# Designing a minibinder against RsfS

The target is ribosomal silencing factor RsfS from Oscillospiraceae.

Target sequence: MNSEELMQKTVAVLSRRKTENIKVLNISSLTTIADYFVICNGNSSTQIKSLADELEEKLKEENIELYSKEGFSDASWILLDYSTVVVHIFNPEQRDFYSIESLWSDAPEVDVSDIIEQNSKM

Starting binder: SNRFKEDFKKLYNALQEAKTKDMIEYLYNLIRRLLRRQKKKGMNPEVYKKISEKLDIFKEKIEKVKNKEDLEDLKKMMKEIYEIVKKIN

Here is the predicted structure of the unmutated complex.
Amino acid sequence: MNSEELMQKTVAVLSRRKTENIKVLNISSLTTIADYFVICNGNSSTQIKSLADELEEKLKEENIELYSKEGFSDASWILLDYSTVVVHIFNPEQRDFYSIESLWSDAPEVDVSDIIEQNSKM
Amino acid sequence: SNRFKEDFKKLYNALQEAKTKDMIEYLYNLIRRLLRRQKKKGMNPEVYKKISEKLDIFKEKIEKVKNKEDLEDLKKMMKEIYEIVKKIN
Repeated sequence: MNSEELMQKTVAVLSRRKTENIKVLNISSLTTIADYFVICNGNSSTQIKSLADELEEKLKEENIELYSKEGFSDASWILLDYSTVVVHIFNPEQRDFYSIESLWSDAPEVDVSDIIEQNSKM
Repeated sequence: SNRFKEDFKKLYNALQEAKTKDMIEYLYNLIRRLLRRQKKKGMNPEVYKKISEKLDIFKEKIEKVKNKEDLEDLKKMMKEIYEIVKKIN
């Protein structure tokens, strides 16, 4: 599975869970960290953990293995590392949220609106 | 290589401007991921070990942050790590 297909699957799973504010950045031209960042919101530490667990469970059902999962200080955000795709789940009230998007602001945004629309009705 | 140093510098600069423990921890994890990927590309094992050991200590200090002075101490420690990175051939 290539990185674009993997990115699209993560967006589909997140959209079925009606995850807020999904944004996809193509970072492959800026850095060697990954090909795509998928960025989205959870409204509480409990919801953030629940979204991360669901994404991991659903992707594992499709034989997509997680490389690592990092949950940080009071669980206000989680990173899911799928090697070429890194998923970020943040509380939108997190002060640094805009700093993260600013850090990667030179990256082209990927239009995933069709994927979101198709999967949010399921 | 030159790309690794540029990527590290970007994360380092963002860390120096960070105002919260959570942002420092987020950047630490990206730095750790960057280092891991560079190791897979054939980074000198002794250089990797030296940087990794200092990052392990850095992580421990993140967990003990209580105030703004602790954040500044973390920034000073990352500066020491960055000096090592700059000297990589």

Every structure and outcome here is a computational prediction, not a laboratory measurement.

## 1. Binder positions 30, 33 and 36

With Leu30 to Trp, Arg33 to Met and Arg36 to Val, the modelled interface deteriorates sharply against the reference (the best design so far, here the starting binder). No reliable pose emerges. In the reference, these helix 2 residues hold the target's Trp104 through Leu30 and its Asp81 through salt bridges from both arginines. Any of the substitutions could be responsible.

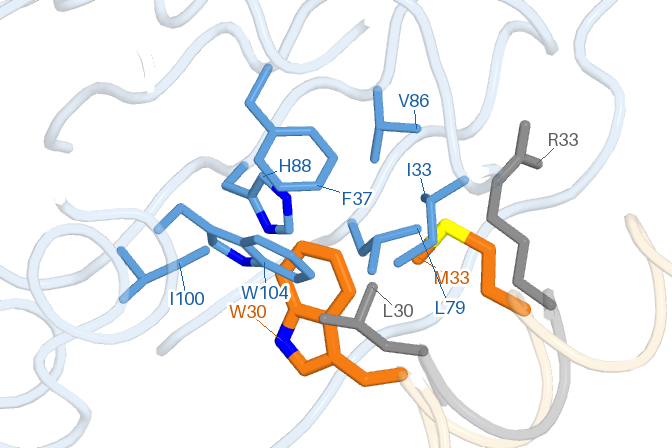
Arg33 to Met and Leu30 to Trp near target Ile33, Leu79 and Trp104, with old side chains gray, new ones orange and target residues blue. The close-ups each come from a single predicted structure, whose polar contacts are dashed; only those that persist from model to model count as bonds in the text.

## 2. Binder positions 11 and 33

Leu11 to Phe with Arg33 to Glu has a strongly negative predicted effect. The binder adopts another pose: position 11, in helix 1, moves from target Ile33 and Trp104 to Ile100 and Leu103, while Glu33 lands against Trp104. Repulsion from the target's Asp81, the arginine's former partner, may contribute.

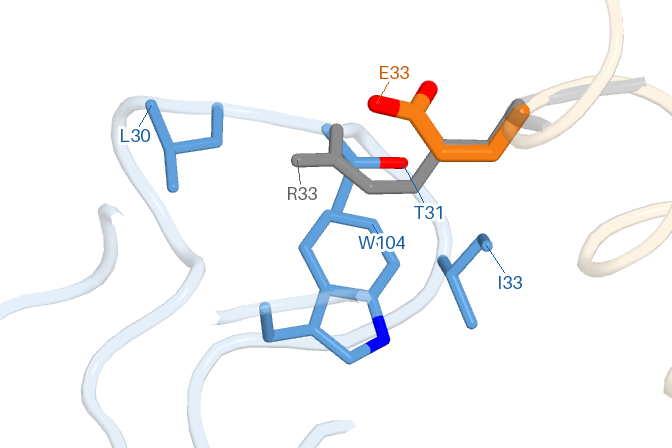
Arg33 to Glu near target Ile33 and Trp104, with the old binder laid onto the new pose.

## 3. Binder positions 3 and 33

The mutant with Arg3 to Ala and Arg33 to Ile outperforms in silico and becomes the reference. Position 3 gives up a hydrogen bond to the target's Leu30 backbone. The new isoleucine rests against target Asp81, binder Arg37 takes up a salt bridge to that aspartate, and binder Leu30 reaches target Leu79. A compact hydrophobic residue at 33 may let its neighbors settle better.

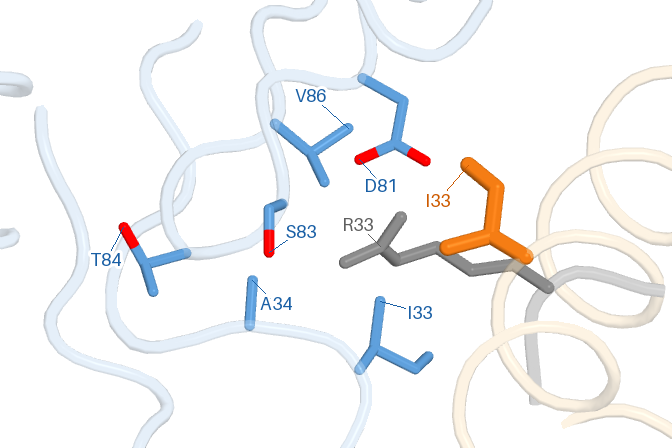
Arg33 to Ile beside target Ile33, Asp81 and Val86.

## 4. Binder positions 7, 25 and 34

Predicted affinity decreases with Asp7 to Met, Glu25 to Arg and Leu34 to Ile. Methionine adds hydrophobic contact but cannot replace the aspartate's hydrogen bonds to target Thr31 and Thr32, plausibly the main cost. Arg25 gains a salt bridge to target Asp74, and position 34 still touches target Ile33.

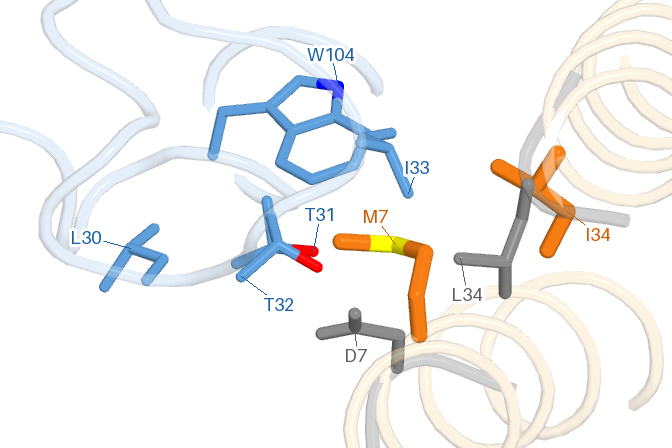
Asp7 to Met and Leu34 to Ile near target Thr31, Thr32 and Ile33.

## 5. Binder positions 26 and 34

Tyr26 to Met plus Leu34 to Tyr is predicted to be deleterious. Binder Tyr26 sits in a largely hydrophobic strand-and-helix pocket, hydrogen bonding to target His88 and Trp104. Methionine loses those bonds and the contact with target Leu79, which probably outweighs Tyr34's new bond to target Thr32.

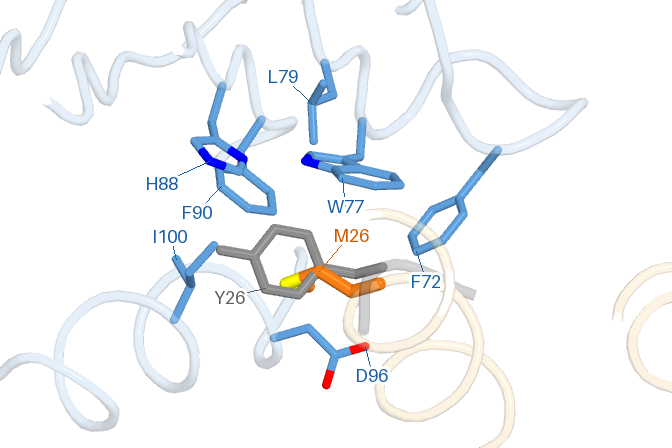
Tyr26 to Met among target Trp77, Leu79, His88 and Ile100.

## 6. Binder positions 33, 34 and 37

Combining Ile33 to Ala, Leu34 to Met and Arg37 to Gln makes the modelled interface deteriorate greatly. Alanine only grazes the target, while Met34 adds contact with target Thr32. Gln37 still bonds to target Ser83 but drops the Asp81 salt bridge. Weakening positions 33 and 37 together may leave this patch poorly held.

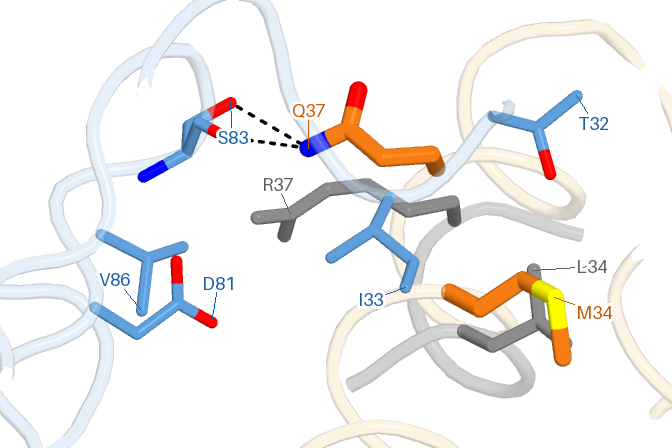
Arg37 to Gln and Leu34 to Met near target Thr32, Asp81 and Ser83.

## 7. Binder positions 29, 40 and 41

Asn29 to Glu, Lys40 to Ser and Lys41 to Leu are together predicted to be neutral, so the reference stays. Glu29 reaches target Trp77 but brings a like charge near target Glu70. Positions 40 and 41 make no lasting contact, and binder Arg36 replaces Lys40 against target Tyr67.

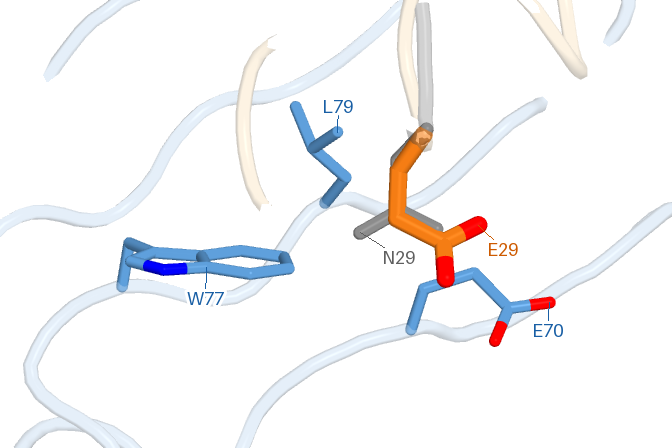
Asn29 to Glu beside target Glu70, Trp77 and Leu79.

## 8. Binder positions 11, 22 and 30

The mutant carrying Leu11 to Ile, Asp22 to Leu and Leu30 to Tyr underperforms in silico. Ile11 loses target Trp104, and Leu22 trades a hydrogen bond to target Gln94 for nonpolar contact. Tyr30 reaches target Phe37 and His88, while binder Tyr26 loses His88 and Leu79. The two rings appear to compete for one pocket.

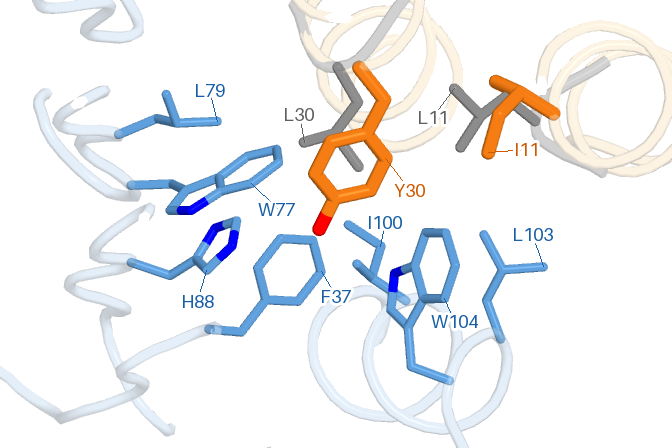
Leu30 to Tyr and Leu11 to Ile around target Phe37, His88 and Trp104.

## 9. Binder positions 10 and 34

Lys10 to Leu with Leu34 to Gln leaves predicted affinity about the same. Leu10 keeps target Trp104 but loses the bond to the Leu103 backbone, and Gln34 lets go of target Ile33. Neither lost contact seems essential.

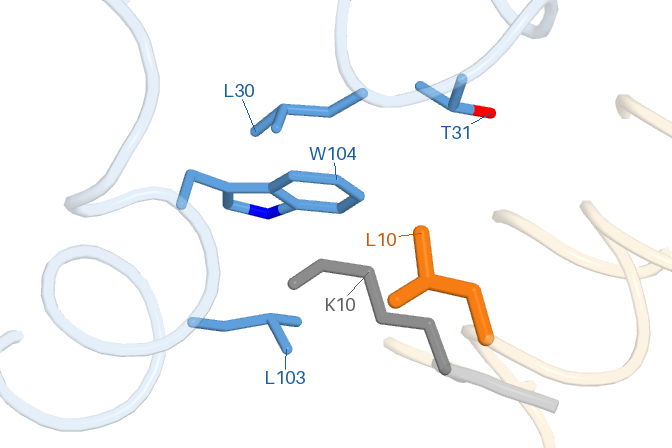
Lys10 to Leu beside target Leu103 and Trp104.

## 10. Binder positions 13, 29 and 37

With Asn13 to Asp, Asn29 to Phe and Arg37 to Lys, the modelled interface improves, and this mutant becomes the reference. Where Asn29 touched only target Glu70, the phenyl ring also covers the strand residues Ser68, Leu79 and Asp81. That broader burial is a plausible cause, though no mutant isolates it. Lys37 keeps the bonds to the target's Ile33 and Ser83 backbone without the Asp81 salt bridge, and Asp13 makes no stable contact.

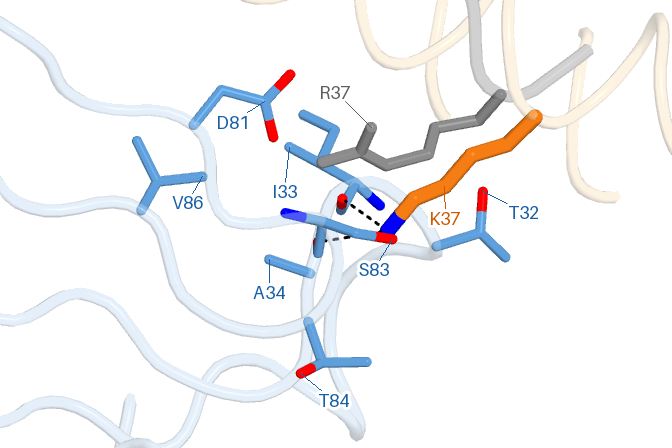
Arg37 to Lys near target Ile33, Asp81 and Ser83.

## 11. Binder positions 3 and 7

The predicted effect of Ala3 to Arg with Asp7 to Glu is neutral. Glutamate preserves the hydrogen bonds to target Thr31 and Thr32, and Arg3 leans on Thr32. Since restoring this arginine changes little, Arg33 to Ile probably drove the gain in mutant 3.

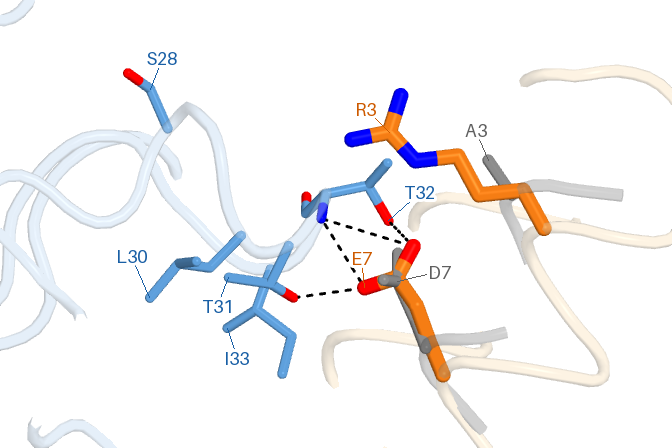
Asp7 to Glu and Ala3 to Arg beside target Thr31 and Thr32.

## 12. Binder positions 3, 7 and 40

Ala3 to Arg and Asp7 to Glu, now with Lys40 to Glu, perform on a par with the reference in silico. The helix 1 substitutions behave as before. Position 40 merely brushes target Tyr67 with either charge, which suggests why reversing it matters little.

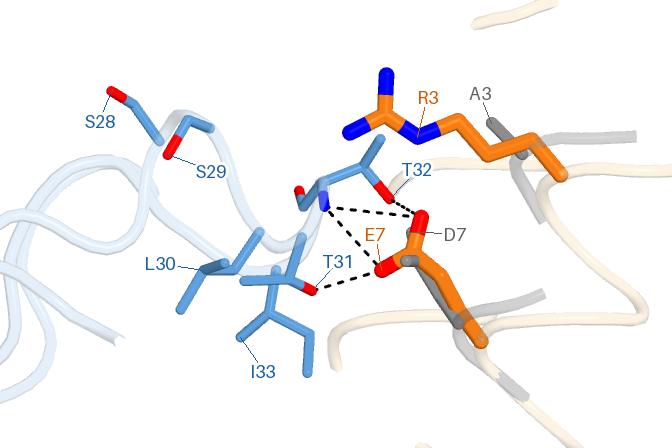
Asp7 to Glu and Ala3 to Arg along target Ser28 to Ile33.

## 13. Binder positions 14 and 37

For Ala14 to Thr with Lys37 to Glu, the predicted effect is negative. Thr14 keeps contact with target Leu103. Glu37 cannot donate hydrogen bonds to the target's Ile33 and Ser83 backbone, and its charge may be unwelcome near the carbonyls there and Asp81.

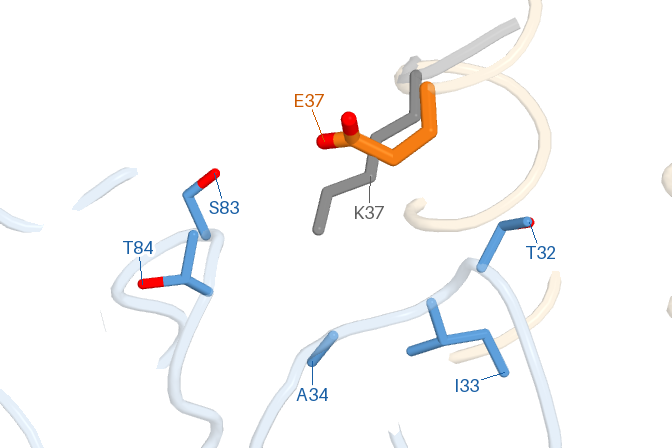
Lys37 to Glu near target Thr32, Ile33 and Ser83.

## 14. Binder positions 7 and 19

Asp7 to Glu with Lys19 to Glu is predicted to be neutral. Glu7 again holds target Thr31 and Thr32. Glu19, in a loop, gains a salt bridge to target Arg95, perhaps offset by binder Lys10 and Leu11 losing target Trp104.

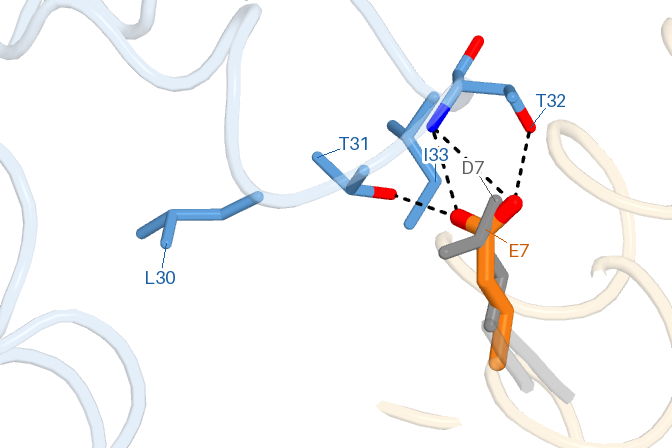
Asp7 to Glu beside target Thr31 and Thr32.

## 15. Binder positions 22, 23 and 40

The modelled interface holds steady with Asp22 to Trp, Met23 to Val and Lys40 to Phe. Trp22 removes a like charge near target Asp96 but forfeits the bond to Gln94. The shorter Val23 no longer reaches target Ser99 or Ile100, and Phe40 finds no partner. Gains and losses may cancel.

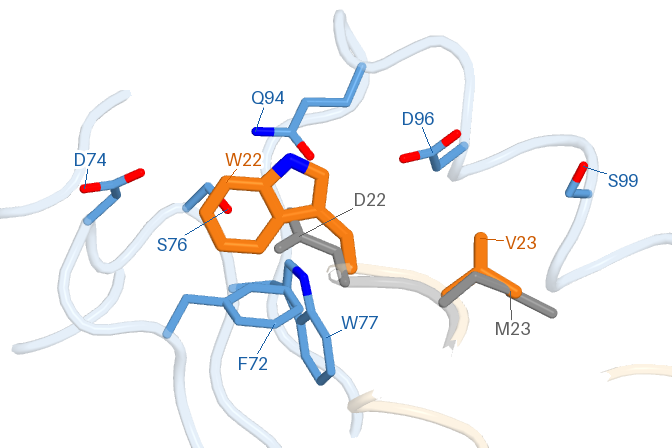
Asp22 to Trp and Met23 to Val near target Phe72, Gln94 and Asp96.

## 16. Binder positions 30 and 36

Predicted affinity decreases steeply with Leu30 to Trp and Arg36 to Lys. Trp30 reaches target Phe37, Leu79, Val86 and His88 but leaves Trp104, and Lys36 loses the salt bridge to target Asp81. As in mutant 1, both positions change, so their costs cannot be separated.

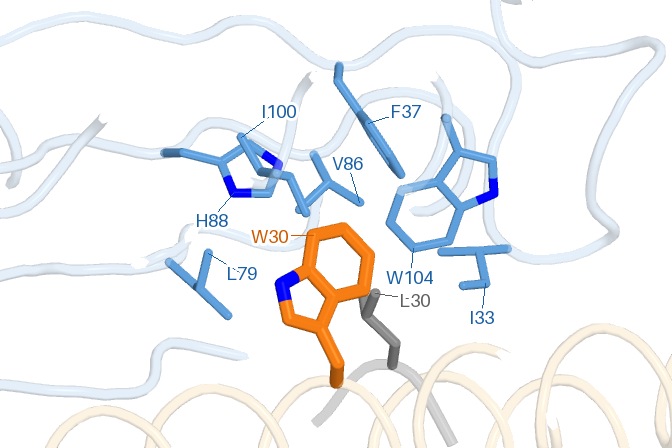
Leu30 to Trp among target Phe37, Leu79, His88 and Trp104.

## 17. Binder positions 25 and 37

Glu25 to Trp with Lys37 to Leu has a neutral predicted effect. Trp25 shifts from target Trp77 to Phe72 and removes a like charge near Glu70. Leu37 touches target Ile33 without the backbone bonds. Those bonds therefore seem dispensable, pointing to charge or Thr14 as the cost in mutant 13.

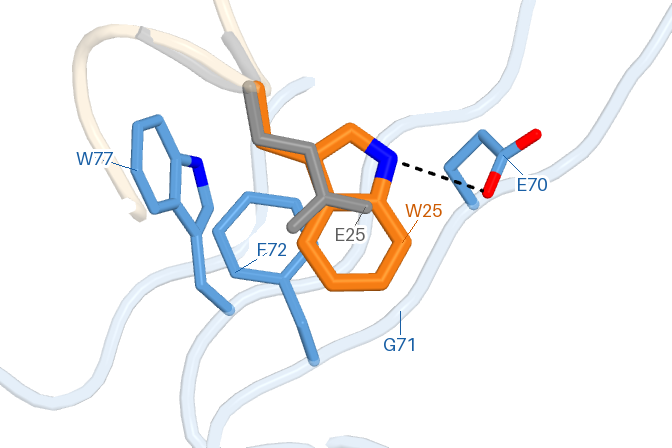
Glu25 to Trp near target Glu70, Phe72 and Trp77.

## The final design

Mutant 10 is the best overall, far outperforming the start in silico with a confidently modelled interface. It carries Arg3 to Ala, Asn13 to Asp, Asn29 to Phe, Arg33 to Ile and Arg37 to Lys.

Final binder: SNAFKEDFKKLYDALQEAKTKDMIEYLYFLIRILLRKQKKKGMNPEVYKKISEKLDIFKEKIEKVKNKEDLEDLKKMMKEIYEIVKKIN

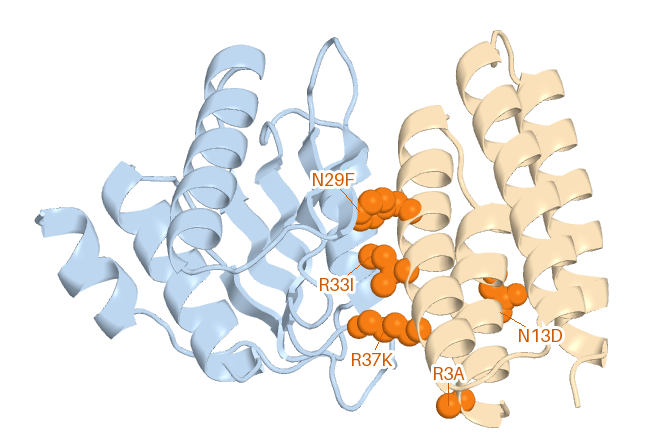
The final complex, with the target pale blue, the binder pale orange and side chains that differ from the start as orange spheres.

## What the predictions favor

Because substitutions came in groups, these preferences are inferences. The binder's helix 2 carries most of the interface. The predictions favor Tyr26 bonding to target His88 and Trp104, a modest Leu30 beside it, an aromatic ring at 29 over the target's strands, and a compact hydrophobic Ile33. Binder Arg36 supplies a salt bridge to target Asp81, while position 37 accepts Lys, Arg or Leu.

In helix 1, the predictions favor Asp or Glu at 7 to bond with target Thr31 and Thr32, and Leu11 near target Trp104. Binder positions 3, 10, 22, 25 and 40 look tolerant.

Avoid aromatic bulk at binder position 30, negative charge at 33 or 37, alanine at 33, and loss of the hydrogen-bonding groups at 7 or 26. Each appears only in mutants predicted to be deleterious, even when new contacts form.